Researcher: The target is a bacterial NIPSNAP domain-containing protein: MIYLHVTVKVQRGKMKEWTKIFEEKLLPAMNKHGQRLIGAWKTSVGPYDEVIDLYAFEDFTEFQKIREKLFNDPQIQEWLPKIYEITGPEESKILTPLGYGELTS

The starting design is a 75-residue minibinder: MLSREEREARYERIADGFRRELREKVPEGSLSYRIKRRWFDGFAALMIQHALEENSEELLRKELRSFFDTLLASQ

A model of the two together, with the target as the first chain:
Amino acid sequence: MIYLHVTVKVQRGKMKEWTKIFEEKLLPAMNKHGQRLIGAWKTSVGPYDEVIDLYAFEDFTEFQKIREKLFNDPQIQEWLPKIYEITGPEESKILTPLGYGELTS
Amino acid sequence: MLSREEREARYERIADGFRRELREKVPEGSLSYRIKRRWFDGFAALMIQHALEENSEELLRKELRSFFDTLLASQ
């Protein structure tokens, strides 16, 4: 099991629009292709206008296949221009579990 | 024997080759270019680190080519 940690920078004043698009358009497409959202957080104390998403994958092979499927998904493609209008470039990391905590595998 | 820093620099040059190919094949001012470039850059950043951990330039070249071709085949 590996995890994808994504930091999204949302344009000032666009947080509600971002969360609506994510929940209604992006998340259903992710679920369709097996990209499993573990959690999504807005930074409350720290950098403004920031969201953290955490996804789980079996391994790098699954991650690669799902990225290709998402890029080819018509709903993802339809909404990308709007997403890129209201967000900056995301920052991503691949994480390996240390074996302790509530997310342990 | 190349150090990790030397391998990383080499892997970044490989990714830059794909970026040049993208500029040749997709108009740089287009929305399509901006979308494809952003997806490529995000994938390449992660794949370079993965290939460094696996110590495999072959893995890097294979996976960047596969993903890049997917981007070009779209729309």
């Amino acid at each position: 099991m590996i995890y994808l940690h994504v930091t999204v920078k949302v344009q000032r004043g666009k947080m509600k629009e971002w969360t609506k698009i994510f929940e209604e358009k992006l998340l259903p497409a992710m679920n369709k292709h097996g990209q499993r959202l573990i959690g999504a957080w807005k930074t409350s104390v720290g950098p403004y206008d920031e969201v953290i998403d955490l996804y789980a994958f079996e391994d790098f092979t699954e991650f690669q296949k799902i990225r290709e499927k998402l890029f080819n998904d018509p709903q993802i493609q339809e909404w990308l221009p709007k997403i890129y209008e209201i967000t900056g470039p995301e920052e991503s990391k691949i994480l390996t579990p240390l074996g302790y905590g509530e997310l342990t595998s | 024997m190349l150090s990790r820093e030397e391998r990383e620099a080499r892997y970044e040059r490989i990714a830059d080759g794909f970026r040049r190919e993208l500029r040749e094949k997709v108009p740089e001012g287009s929305l399509s270019y901006r979308i494809k470039r952003r997806w490529f850059d995000g994938f390449a950043a992660l794949m370079i680190q993965h290939a460094l951990e696996e110590n495999s330039e072959e893995l890097l070249r294979k996976e960047l080519r596969s993903f890049f071709d997917t981007l070009l085949a779209s729309q």

How does it sit?

Modeller: All structures and binding effects here are predictions and may be mistaken. The binder's second helix lays Ile35, Trp39, Phe43 and Leu46 across a largely hydrophobic surface that includes target Phe63, Phe71, Leu80, Tyr84 and Ile94, while its Arg38 reaches a target loop. Its third helix runs beside target Gln64 and Glu68. This design is our first reference, the running best against which each variant is compared.

Researcher: Take the binder mutations Leu31 to Ile, Trp39 to Tyr, Phe67 to Glu and Thr70 to Lys. Leu31 touches target Pro81, Trp39 nestles among target Leu70, Phe71, Ile76 and Leu80, and the other two meet target Glu68.

Modeller: The variant comes out far behind in the prediction, with no reliable placement. Shrinking the tryptophan or putting an acid beside target Glu68 could be responsible.

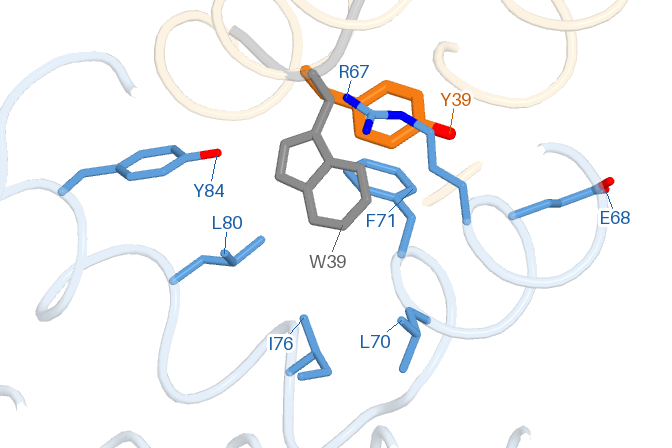
Trp39 to Tyr near target Leu70, Phe71 and Leu80, with the old side chain gray, the new one orange and target residues blue. Each close-up shows one of several predicted models, with close polar atoms joined by dashes; the description keeps to bonds found in a majority of the models.

Researcher: What about Arg38 to Tyr, Phe43 to Trp, Glu63 to Gln and Thr70 to Gln? Arg38 pairs with target Glu90 and bonds to the Gly88 backbone, Phe43 and Glu63 contact target Gln64, and Thr70 touches target Glu68.

Modeller: These fall far behind, and the predicted docking is uncertain. Tyrosine cannot supply arginine's charge, though any of the mutations may contribute.

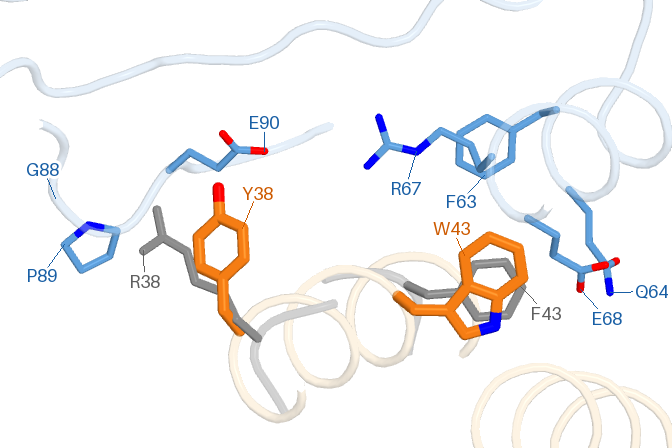
Arg38 to Tyr and Phe43 to Trp, with target Phe63, Gln64 and Glu90.

Researcher: And Leu31 to Met, Arg38 to Gln, Glu63 to Asp and Leu71 to Tyr? The originals touch target Pro81, Glu90, Gln64 and Phe71, respectively.

Modeller: The prediction puts this far behind, without a trustworthy arrangement. Neutral glutamine and shorter aspartate may give up polar contacts.

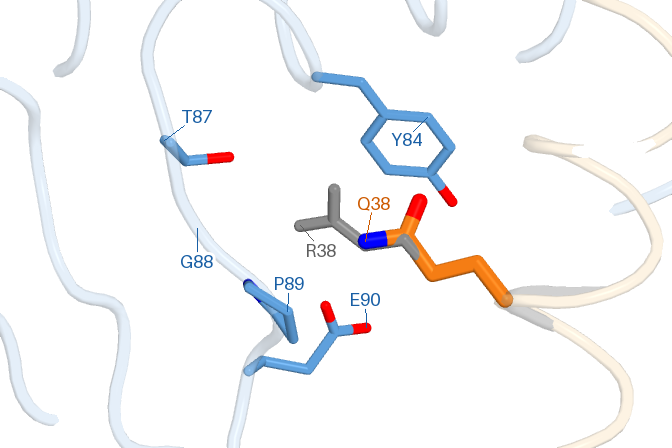
Arg38 to Gln, overlaid on the reference pose, with target Tyr84, Gly88 and Glu90.

Researcher: Consider Arg38 to Glu, Glu63 to Gln, Phe67 to Arg and Ser74 to Ile. These positions face target Glu90, Gln64, Arg67 and Phe71, in that order.

Modeller: It comes out far behind, with no settled position predicted. Repulsion is plausible, since binder Glu38 would face target Glu90 and binder Arg67 would face target Arg67.

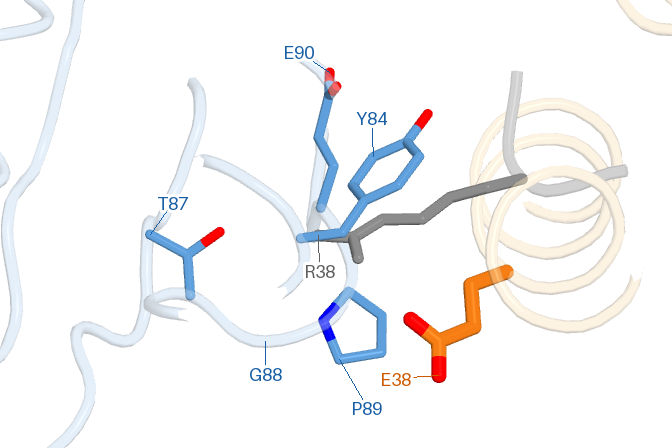
Arg38 to Glu, with target Gly88 and Glu90.

Researcher: Suppose we make Lys36 to Tyr, Arg38 to Ser, Glu63 to Met and Thr70 to Ser. Lys36 only grazes target Phe71, while the others contact target Glu90, Gln64 and Glu68.

Modeller: That leaves it far behind in the prediction. Binder Tyr36 rests on target Phe71, but Ser38 makes no lasting contact, Met63 cannot keep the hydrogen bond, and Ser70 only brushes the target. The lost polar contacts probably outweigh the added packing.

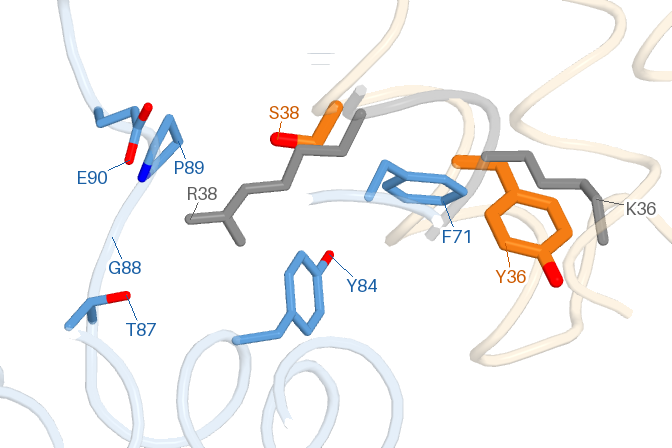
Arg38 to Ser and Lys36 to Tyr, with target Phe71, Tyr84 and Glu90.

Researcher: What does Thr70 to Arg do alone? The threonine lies against target Glu68.

Modeller: It comes out far behind in the prediction. The arginine forms a salt bridge with Glu68, but binder Ser66 loses its bond there, and binder Trp39 and Phe43 lose some packing. The long side chain seems to unsettle its neighbours.

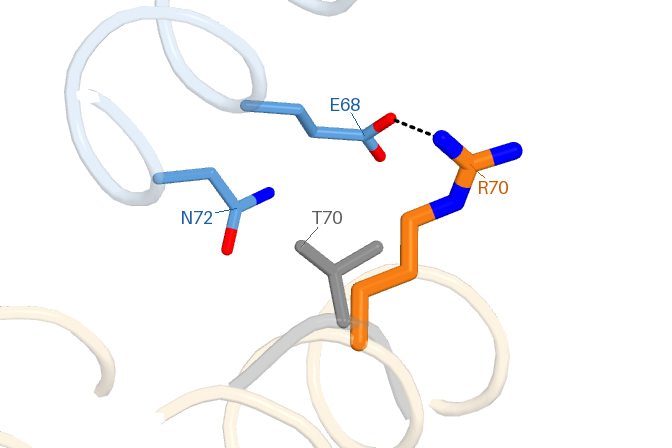
Thr70 to Arg, with target Glu68 and Asn72.

Researcher: How about Leu31 to Asn, Ile35 to Val, Lys36 to Arg and Arg38 to Ser? In order, they touch target Pro81, Leu80, Phe71 (faintly) and Glu90.

Modeller: Far behind is the prediction, and the binder has no dependable placement. Losing both a hydrophobic contact and the arginine's hold on the loop may explain it.

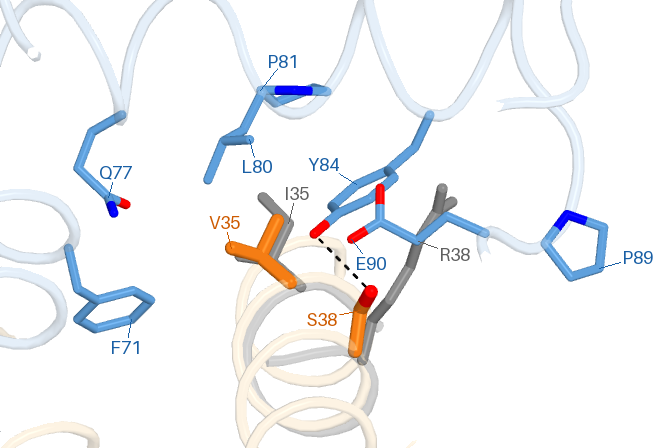
Ile35 to Val and Arg38 to Ser, with target Leu80, Tyr84 and Glu90.

Researcher: Take Ile35 to Val, Phe43 to Leu, Glu63 to Arg and Thr70 to Ile. Ile35 touches target Phe71, Leu80 and Tyr84, Phe43 covers target Phe63, Glu63 bonds to target Gln64, and Thr70 meets target Glu68.

Modeller: This comes out far ahead in the prediction and becomes the reference. Binder Arg63 lies on target Phe60 and hydrogen-bonds to Thr61 and Gln64. Binder Val35 adds target Pro81, Leu43 and Ile70 keep packing, and Arg38 gains bonds to the target backbone. Arg63's reach is an attractive explanation, but its effect is not isolated.

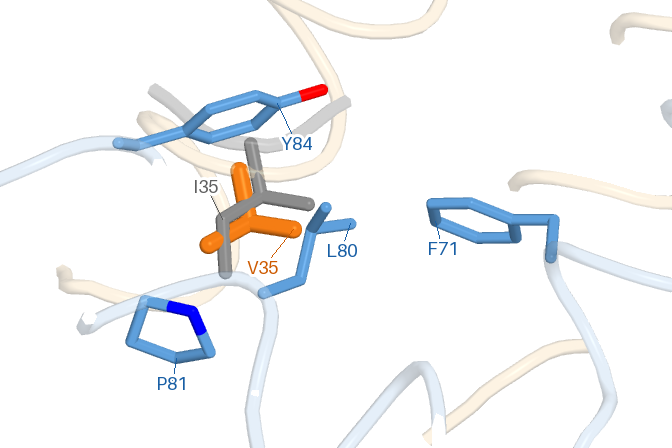
Ile35 to Val, with target Phe71, Leu80, Pro81 and Tyr84.

Researcher: From there, what about Leu43 to Ile, Leu46 to Arg, Leu71 to Phe and Ser74 to Ala? Both Leu43 and Leu46 touch target Phe63, Leu46 also reaches target Ile94, and the other two meet target Phe71.

Modeller: The variant drops far behind, and its predicted position is unreliable. Burying arginine's charge in a hydrophobic patch is a likely cost.

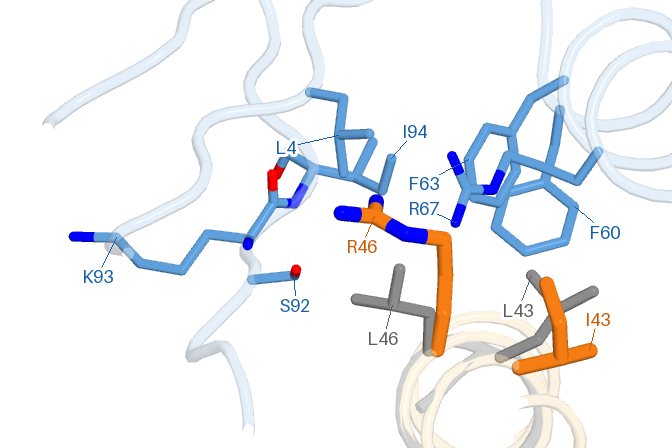
Leu46 to Arg and Leu43 to Ile, overlaid on the reference pose, with target Phe60, Phe63 and Ile94.

Researcher: And Val35 to Ile alone? The valine contacts target Phe71, Leu80, Pro81 and Tyr84.

Modeller: It comes out about level in the prediction, so valine stays. Isoleucine touches the same residues, suggesting that either fits and that the earlier gain came from the other mutations.

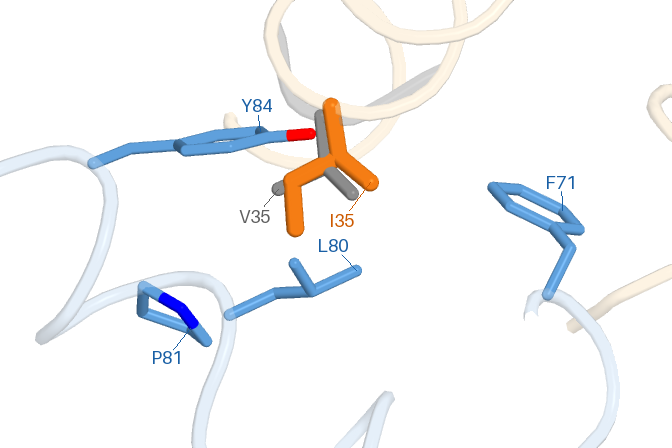
Val35 to Ile, with target Phe71, Leu80, Pro81 and Tyr84.

Researcher: Consider Trp39 to Gln, Leu43 to Tyr, Leu71 to Trp and Ser74 to Trp. Leu43 sits on target Phe63, and the rest all touch target Phe71.

Modeller: The prediction places it far behind, with no convincing complex. Glutamine removes a broad hydrophobic surface, and the new rings may crowd the interface.

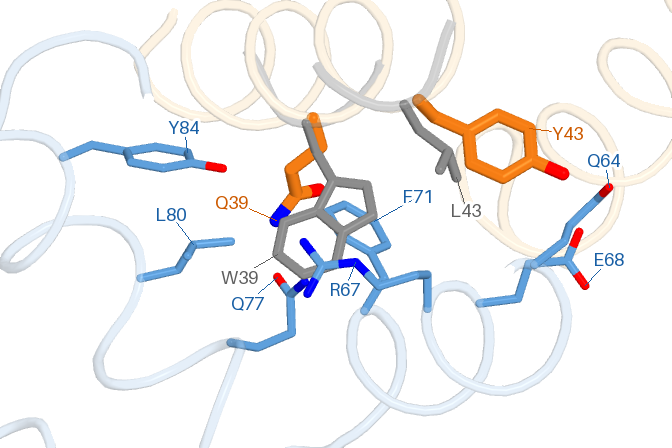
Trp39 to Gln and Leu43 to Tyr, overlaid on the reference pose, with target Arg67, Phe71 and Leu80.

Researcher: What of Arg38 to Lys? The arginine pairs with target Glu90 and bonds to the backbone of Tyr84, Thr87 and Gly88.

Modeller: Lysine comes out behind in the prediction. It keeps only the packing on target Tyr84, and binder Val35 slips off target Phe71 and Leu80. Charge alone appears insufficient: arginine's flat, branched tip can donate hydrogen bonds in several directions.

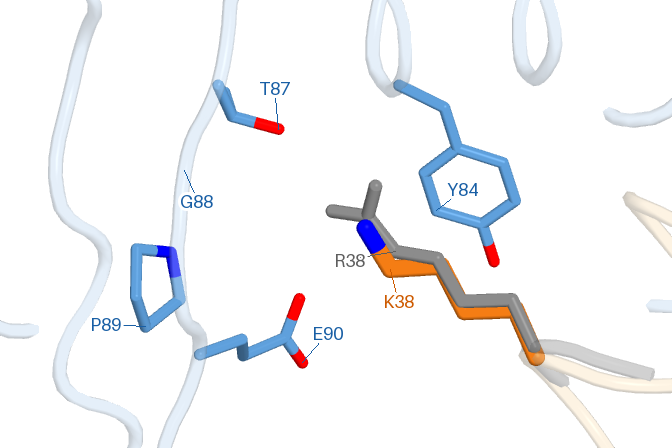
Arg38 to Lys, with target Tyr84, Thr87, Gly88 and Glu90.

Researcher: And Ile70 to Ser? The isoleucine rests against target Glu68.

Modeller: Serine comes out ahead in the prediction, giving a new reference. It still touches Glu68, a backbone hydrogen bond forms with target Asn72, and binder Ser66 regains its bond to Glu68. Some packing is lost elsewhere, but a small residue may let this helix settle. The earlier variant with Ser70 presumably suffered from its other mutations.

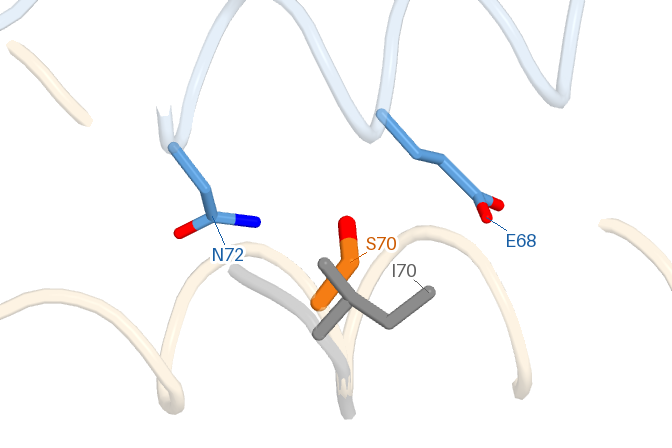
Ile70 to Ser, with target Glu68 and Asn72.

Researcher: Suppose we make Arg38 to Asp, Ser66 to Pro, Ser70 to Tyr and Leu71 to Phe. Arg38 holds the target loop, both serines contact target Glu68, and Leu71 touches target Phe71.

Modeller: That lands far behind in the prediction, with the docking unresolved. Aspartate could repel target Glu90, and proline could distort the binder's helix.

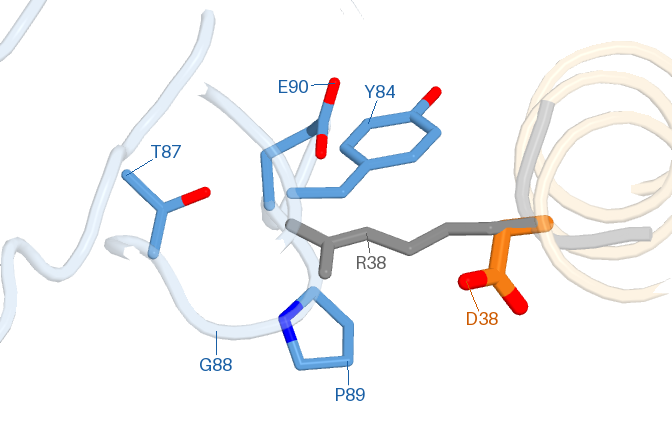
Arg38 to Asp, overlaid on the reference pose, with target Thr87, Gly88 and Glu90.

Researcher: What about Val35 to Ile, Leu43 to Trp, Met47 to Leu and His50 to Ala? Val35 touches target Leu80, Leu43 meets target Phe63, and the other two contact target Phe60.

Modeller: It comes out far behind in the prediction. Binder Trp43 adds target Gln64 and Arg67, Leu47 loses target Gln64, and Ile35 and Ala50 keep their predecessors' partners. These contacts don't explain so large a drop.

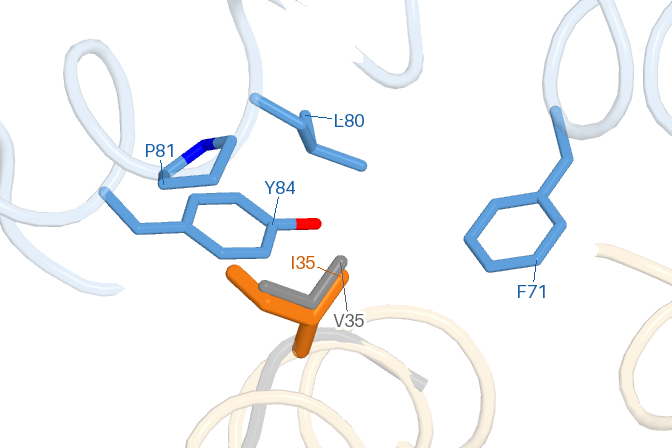
Val35 to Ile, with target Phe71, Leu80, Pro81 and Tyr84.

Researcher: And Val35 to Ile, Leu43 to Phe, Met47 to Ala and Ser66 to Arg? Val35 and Leu43 sit as before, Met47 touches target Phe60 and Gln64, and Ser66 bonds to target Glu68.

Modeller: The prediction has this ahead, so it becomes the reference. Binder Phe43 spans target Phe60, Phe63 and Gln64, perhaps using room left by Ala47. Binder Arg66 forms a salt bridge with target Glu68, and Trp39 recovers target Leu70, Ile76 and Tyr84, though Ile35 and Arg38 lose some contacts. No single mutation can take the credit.

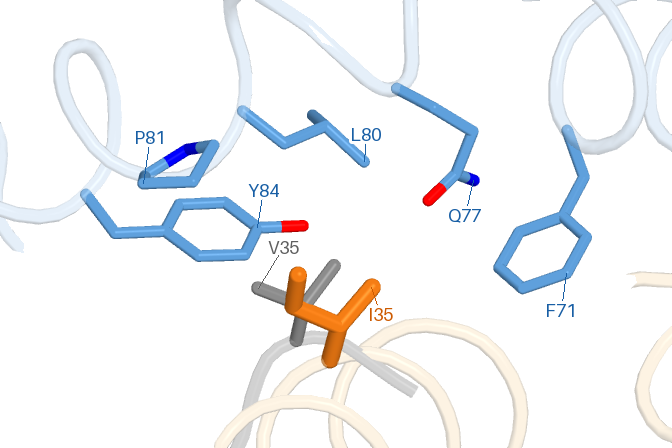
Val35 to Ile, with target Phe71, Leu80 and Tyr84.

Researcher: Which design is best overall, and what does this target want?

Modeller: That last variant, which comes out far ahead of the start with a confidently predicted interface: MLSREEREARYERIADGFRRELREKVPEGSLSYRIKRRWFDGFAALAIQHALEENSEELLRKRLRRFFDSLLASQ

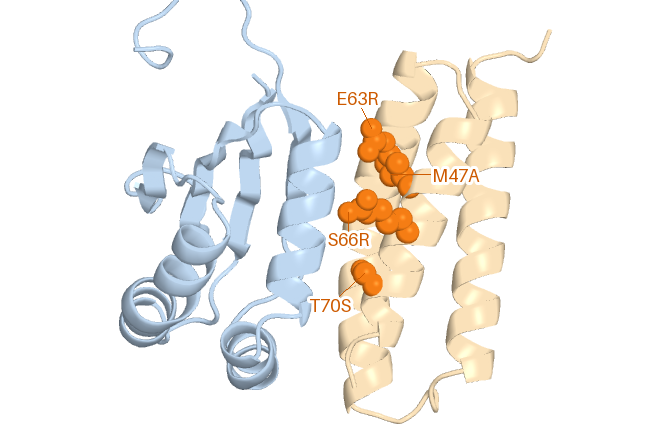
The final complex, with the target pale blue, the binder pale orange and side chains that differ from the start as orange spheres.

Modeller: The predictions favor a hydrophobic stripe on the binder: Ile or Val at 35 and Trp39 against target Phe71 and Leu80, with Phe43 and Leu46 against target Phe60 and Phe63, and small Ala47 alongside. Around it they favor Arg38 at the target's Gly88 loop, Arg63 by target Thr61 and Gln64, Arg66 by target Glu68, and a small serine at 70. Single mutations support the choices at 35, 38 and 70; the rest rely on contacts and combined changes. The predictions argue against replacing Arg38, even with lysine, and against arginine at 70 despite its salt bridge. More tentatively, they disfavor polar or charged residues in the stripe.